The starting design was a 118-residue nanobody directed at a DUF3467 domain-containing protein from Myxococcia. It rested on several strands of the target and the neighbouring loops, chiefly through CDR2. All structures and binding outcomes here were estimated computationally, and none has been measured.

Target sequence: MADQPPQQPPAPPKGPPKLQIKLDEPIAQGVYTNMVLIHSNDSEFMLDFCFVQPHQPLASVRARVITSPRHIKRFQRILTQQLERWEEVHGEIGPLTPGEAEGAYH

Starting nanobody sequence: EVQLQESGGGLVQAGGSLRLSCAASGSISNPNVVGWYRQAPGKQREVVAVIFGGDLIQYVDSVKGRFTISRDNAKNTVYLQMNSLKPEDTAVYYCNVLIPGRKYRFEWGKGTLVTVSS

Predicted complex (target, then binder):
């Protein structure tokens, strides 16, 4: 049973609200990364999301994100909060070992 | 304006140890990527060990378990501890660092010779 828009002479019909976030298909596919390089200067932070080969000292930059110092500070807070919530549901992520990469030998 | 100075090379017998140092000076502090490379006579320069970001370390297979890369951020210095050295490790060893910017560019040291005698 389908809903019909209300009859409204002379008022115009209401449609769905405009989308608040647009996500184009090339971006929606995303990229896999296992390491990030972070650079900054006086005005901006640059995050290079990389994939490091499991058995070689070789990395490819898969995405570069540029943002302001103020926004990176907000990102840090949000990431910490989301990670804490994830661990509440799925259990604590084990200790991070220095030099560890996904698939890397130790 | 960035300069790298390696030290610690020399002649050592097989099975011995050496510790290489690379001091960075100039307009860079705590480079995001630092590494050691080597070039044997007649061969191309090859990667030995790299620190990516703060603490992700990777080695070429031939040195795993024998070599250890480390850094001292207070001294702006990178080290390569080389144990159980083999004649095949004979090469000029170079350090490098990533220079920050829109394009990736690496600065190289002048090299230090390591000779491993049988």
């Amino acid at each position: 049973m389908a809903d019909q828009p209300p009859q409204q002479p002379p008022a115009p019909p209401k449609g769905p609200p405009k989308l608040q976030i647009k996500l184009d298909e090339p971006i929606a596919q995303g990229v896999y990364t296992n390491m990030v390089l972070i650079h900054s200067n006086d005005s901006e932070f640059m995050l290079d999301f990389c994939f490091v080969q499991p058995h070689q000292p070789l990395a490819s930059v898969r995405a570069r994100v540029i943002t302001s110092p103020r926004h990176i500070k907000r990102f840090q807070r949000i990431l910490t909060q989301q990670l804490e919530r994830w661990e509440e549901v799925h259990g604590e992520i084990g200790p991070l070992t220095p030099g560890e990469a996904e698939g890397a030998y130790h | 304006e960035v300069q790298l100075q390696e030290s610690g090379g020399g002649l050592v017998q097989a099975g011995g140890s050496l510790r290489l140092s690379c001091a960075a000076s100039g307009s860079i502090s705590n480079p995001n990527v630092v590494g050691w490379y080597r070039q044997a006579p007649g061969k191309q320069r090859e990667v030995v060990a790299v620190i990516f970001g703060g603490d992700l370390i990777q080695y070429v297979d031939s040195v795993k378990g024998r070599f250890t890369i480390s850094r001292d951020n207070a001294k702006n210095t990178v080290y390569l501890q080389m144990n159980s050295l083999k004649p095949e490790d004979t090469a000029v060893y170079y350090c490098n660092v990533l220079i920050p910017g829109r394009k990736y560019r690496f600065e190289w040291g002048k090299g230090t010779l390591v000779t491993v005698s049988s």

Numbering is sequential along each chain and follows no antibody scheme. In CDR2, F52 lay against target M35, V52, P57, L58 and A59, flanked by the binder's L56 and Q58, while binder residues 55 to 57 met the target loop from P98 to A101. In CDR1, N32 hydrogen-bonded to the backbone of target I38. In CDR3, Y104 covered target L37 and V61 and hydrogen-bonded to target D48. This design served as the first lead.

Trial 1 changed D to V at position 55, which had touched target P98 and formed a backbone hydrogen bond with G99, and R to Y at position 102, whose backbone bonded to target R64. The pair was expected to weaken the complex. Y102 kept its bond, but V55 only grazed target E100 and the pose shifted. Loosening of the loop contact was a plausible cause, although the two mutations were not separated.

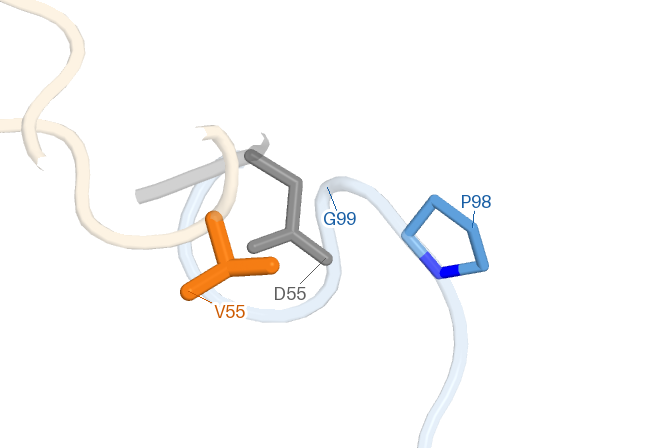
D to V at position 55 near target P98 and G99, with the old side chain gray, the new one orange and target residues blue. Each close-up shows one of several predicted models, with close polar atoms joined by dashes; the text follows the consensus of the predictions, so the two can differ.

Trial 2 combined N to Y at position 32, F to I at position 52 and L to N at position 56. N32 had contacted target I38 and H39, while F52 and L56 shared target M35 and V52. In silico, affinity fell sharply. No reliable pose emerged. Shrinking one hydrophobic side chain and making its neighbour polar may have undermined the central packing.

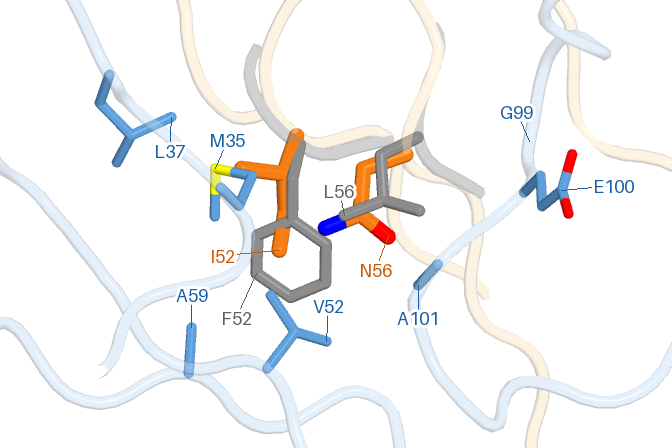
F to I at position 52 and L to N at position 56, overlaid on the earlier pose near target M35, V52 and A59.

Trial 3 made three CDR2 mutations: L to N at position 56, I to K at position 57 and Q to I at position 58. Among them, the old residues had touched target M35, V52, P57 and G99 to A101. The variant showed a large loss in predicted affinity. It could not be placed with confidence, so no single mutation could be blamed.

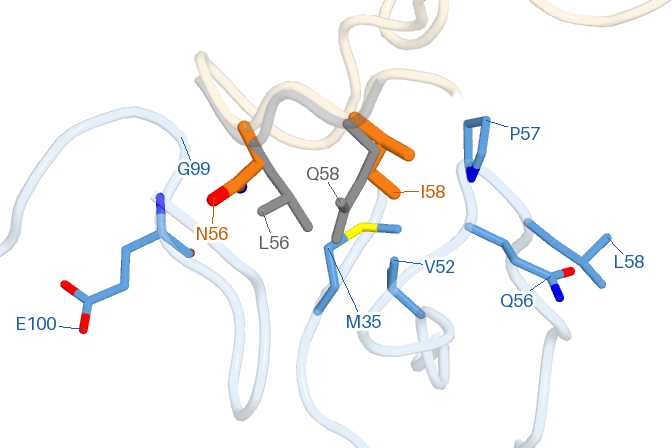
Q to I at position 58 and L to N at position 56, overlaid on the earlier pose near target M35, V52 and P57.

Trial 4 paired N to Y at position 32, the partner of target I38, with L to N at position 56, beside target M35 and V52. Binding dropped, per the model. In a shifted pose, Y32 had no stable contact and N56 only brushed target V52. Asparagine probably suited this greasy patch poorly, though losing the CDR1 hydrogen bond may also have mattered.

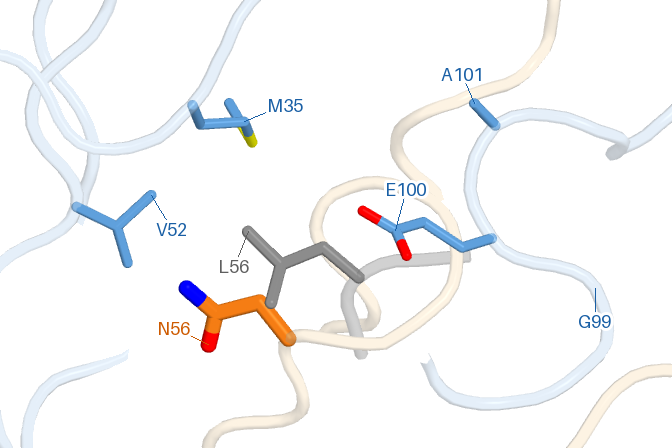
L to N at position 56 near target M35, V52 and A101.

Trial 5 introduced V to I at position 50, Y to V at position 59 and P to E at position 100. V50 had rested on target P57, Y59 had skimmed H55 and P57, and P100 had skimmed H39. The combination was judged a predicted setback for binding. I50 retained target P57 and E100 reached target L37, but the pose moved. Binder F52 lost target P57 and L58, and binder V33 lost L37, which likely outweighed the new contact.

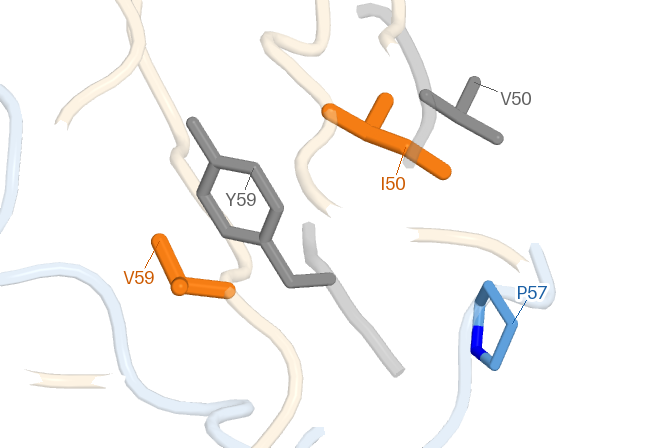
Y to V at position 59 and V to I at position 50, with target P57.

Trial 6 changed L to I at position 56, which had contacted target M35, V52, E100 and A101, and I to R at position 99, which had no consistent partner. The mutations were expected to leave the complex about as stable as before. I56 held target M35 and A101, and R99 stayed uninvolved. Although binder Y104 lost its packing against target D48, a different hydrophobic shape at position 56 appeared tolerable.

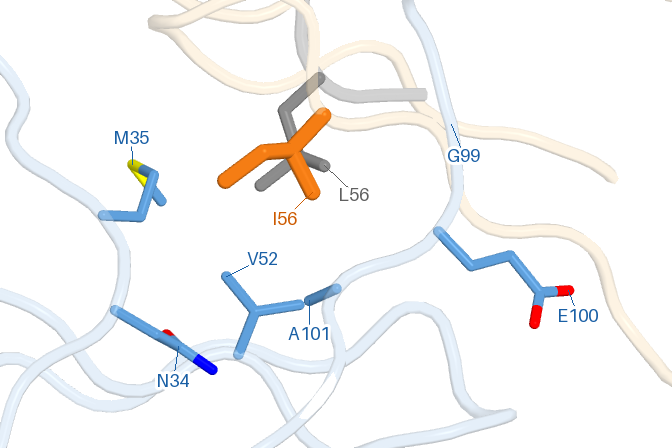
L to I at position 56 near target M35, V52 and A101.

Trial 7 combined F to I at position 52, the residue spanning target M35, V52 and P57 to A59, with Y to V at position 59, at the interface edge. Computed affinity was far lower. Again there was no dependable pose. Both variants carrying I52 had behaved this way, suggesting that the broad aromatic ring was needed, though it was never replaced alone.

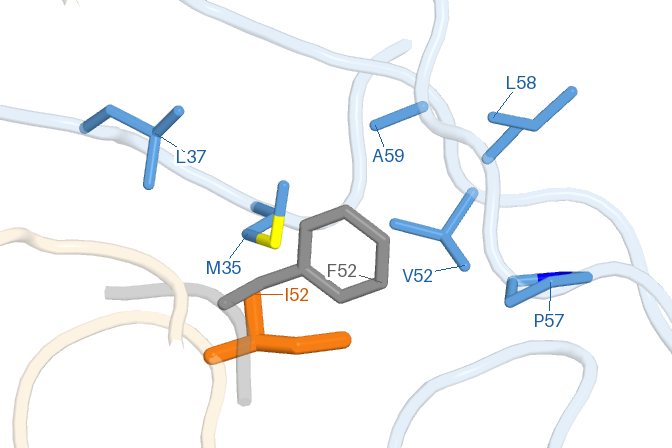
F to I at position 52 among target M35, V52, P57, L58 and A59.

Trial 8 changed P to N at position 31, previously without a steady contact, and L to F at position 56, beside target M35 and V52. The variant showed a gain in predicted affinity and became the current lead. The pose shifted, and N31 packed against target I38 and took over the backbone hydrogen bond from binder N32. F56 lay on target N34 and V52, and the backbone of binder G101 bonded to target R64. An amide suits an exposed strand edge, but either mutation could have driven the gain.

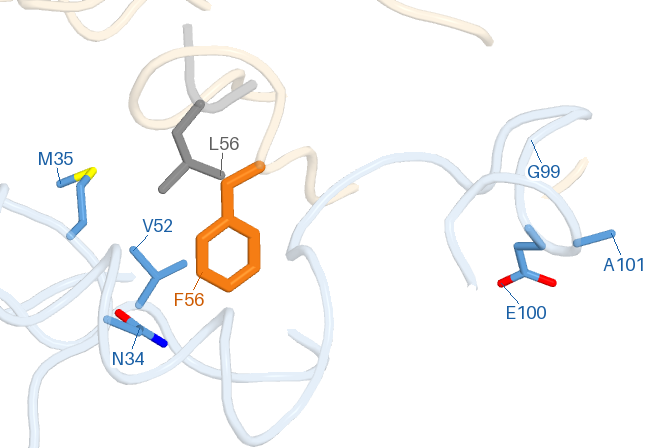
L to F at position 56 near target N34, M35 and V52.

Trial 9 changed only R to K at position 102. In the current lead, R102 formed a salt bridge with target E44, packed against M46 and made a backbone bond to R64, whose like charge lay close. Modelled binding declined. K102 kept the M46 and R64 contacts but not the salt bridge, and binder Y104 lost target V61. Positive charge alone was apparently insufficient, and lysine may have filled the site less well than a broad, flat group.

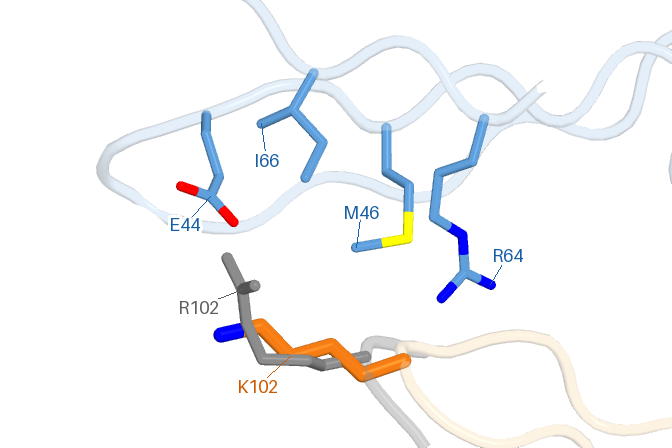
R to K at position 102 near target E44, M46 and R64.

Trial 10 changed Q to R at position 58, where glutamine hydrogen-bonded to the backbone of target Q53 and P54 and lay along H55 to P57. This was a predicted improvement in binding, and the variant became the current lead. R58 preserved both bonds and added packing against target V52 and P54, while giving up H55. Its longer chain probably covered more of the loop while still donating hydrogen bonds to backbone carbonyls.

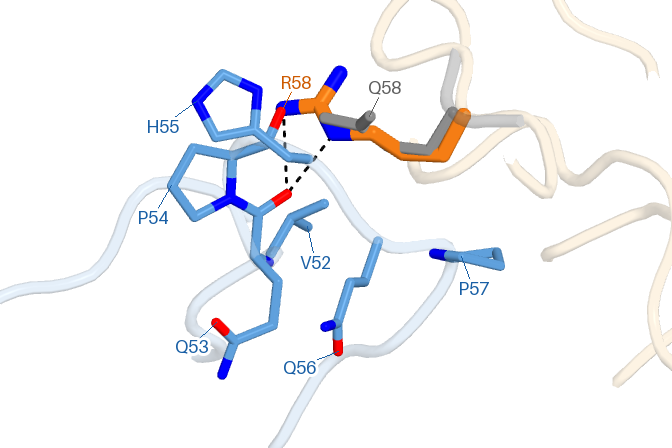
Q to R at position 58 along the target segment from V52 to P57.

Trial 11 combined N to D at position 30, F back to L at position 56 and R to Y at position 102. N30 had no stable partner, F56 touched target N34 and V52, and R102 engaged target E44, M46 and R64. The set was expected to strengthen the complex and was carried forward as the current lead. D30 remained free, L56 kept both contacts, and Y102 retained target M46 and R64 without the salt bridge. A neutral ring may have suited the methionine while avoiding repulsion from R64. However, Y102 was not isolated, and it had also appeared in the weaker variant of trial 1.

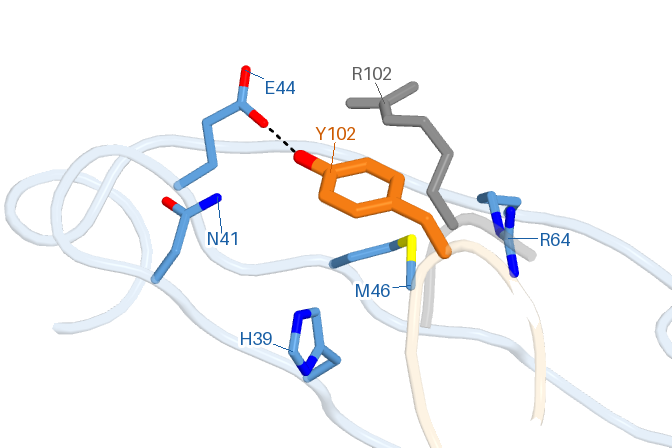
R to Y at position 102 near target E44, M46 and R64.

Trial 12 changed Y to R at position 59, which had only lightly touched target H55 and P57. In silico, affinity was essentially unaltered, and the current lead stayed. R59 formed a salt bridge with target E100, and binder I57 gained a backbone bond to target G99. Such bonds to a presumably flexible loop may have barely repaid the cost of displacing water.

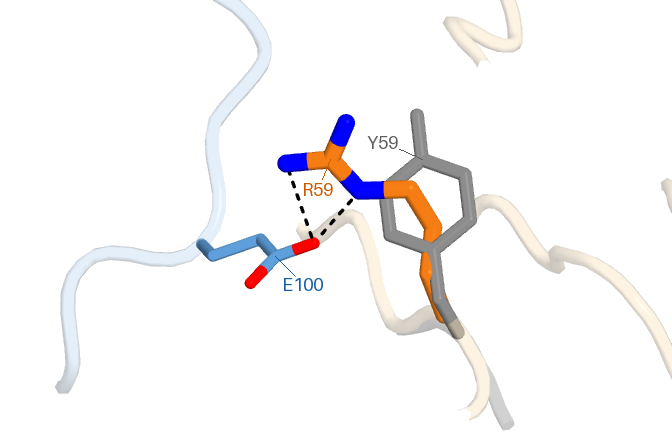
Y to R at position 59 with target E100.

Trial 13 changed V to I at position 33, which sat against target M35 and L37. Predicted affinity showed no clear change, so the mutation was not kept. I33 touched the same residues, suggesting that the extra methylene fitted but added little.

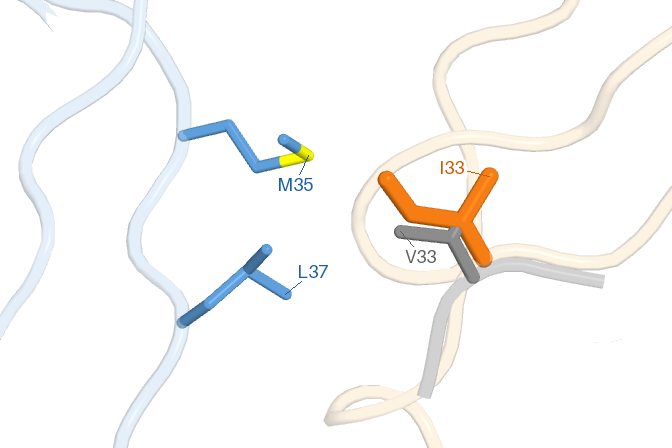
V to I at position 33 beside target M35 and L37.

Trial 14 introduced N to I at position 31, D to V at position 55 and R to N at position 58. The old residues had engaged target I38, P98 and the V52 to P57 segment, respectively. Binding dropped steeply, per the model. I31 lost target I38, although binder N32 resumed that bond, and V55 merely grazed target A101. N58 bonded to the backbone of target Q53 and Q56 but no longer reached V52 or P54. Weakening several anchors together probably accounted for the size of the loss.

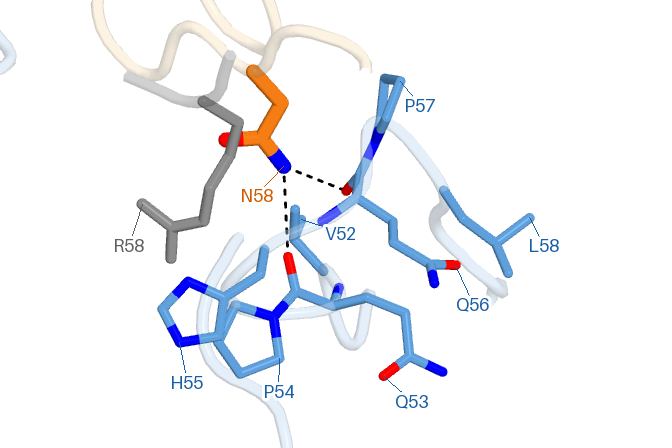
R to N at position 58 along the target segment from V52 to L58.

Trial 15 changed R to Y at position 58, the partner of the target Q53 and P54 backbone, and Y to I at position 59, a marginal neighbour of target H55 and P57. The pair was computed to be unfavourable for binding. Y58 lay against target H55 to P57 without either hydrogen bond, I59 had no lasting contact, and binder K64 lost its bond to target H55. Bulk apparently did not substitute for well-placed donors on this loop.

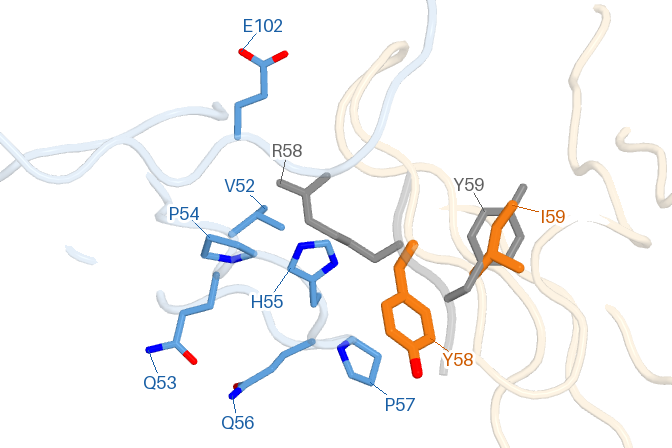
R to Y at position 58 and Y to I at position 59 near target Q53 to P57.

Trial 16 combined R to K at position 58, P to L at position 100 and G to D at position 101. R58 had held the target V52 to P57 segment, P100 had touched target L37, and G101 had made a backbone bond to target R64. The variant was expected to weaken the complex greatly. K58 kept its packing but lost the bond to target Q53. L100 gained target H39, whereas D101 lost the R64 bond despite its complementary charge. Replacing proline and glycine together may have distorted CDR3, but the contributions were not resolved.

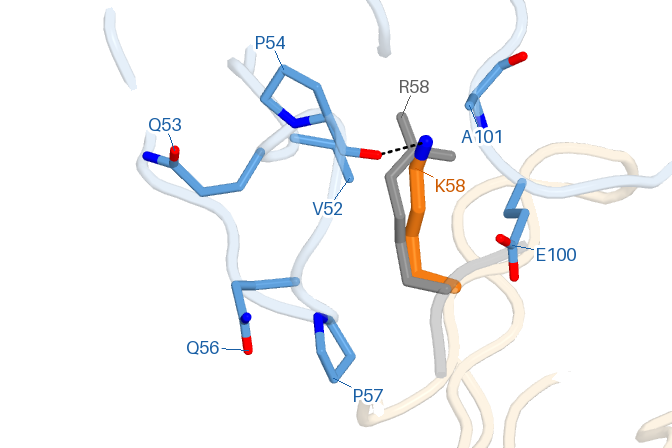
R to K at position 58 near target V52, Q53, P54 and P57.

The best design was the one from trial 11, with a confidently modelled interface and far better predicted binding than the start. It carried N to D at position 30, P to N at position 31, Q to R at position 58 and R to Y at position 102.

Final nanobody sequence: EVQLQESGGGLVQAGGSLRLSCAASGSISDNNVVGWYRQAPGKQREVVAVIFGGDLIRYVDSVKGRFTISRDNAKNTVYLQMNSLKPEDTAVYYCNVLIPGYKYRFEWGKGTLVTVSS

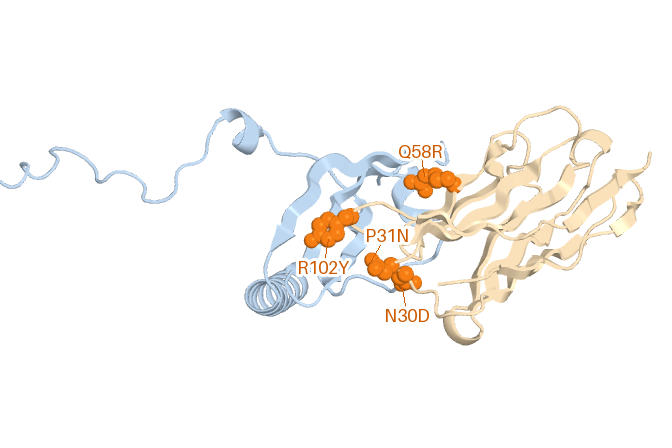
The whole final complex, with the target pale blue, the binder pale orange and side chains that differ from the start as orange spheres.

Overall, the predictions favoured a hydrophobic centre bordered by hydrogen bonds to the target backbone. The centre was an aromatic F52 over target M35, V52 and P57 to A59, supported by hydrophobic residues at binder positions 33 and 56. The clearest single gain came from arginine at position 58, a long donor that both covered and bonded the target Q53 to P57 loop. The best design also placed an amide at position 31 against target I38, kept P100 and G101 in CDR3, and set Y102 on target M46 and Y104 across target L37, D48 and V61.

The predictions disfavoured lysine at position 102 and, in combination with other mutations, isoleucine at 52, valine at 55, asparagine at 56 and the other replacements tried at 58. Salt bridges were a poor guide, since adding one to target E100 brought no predicted benefit and the best design did without the one to target E44.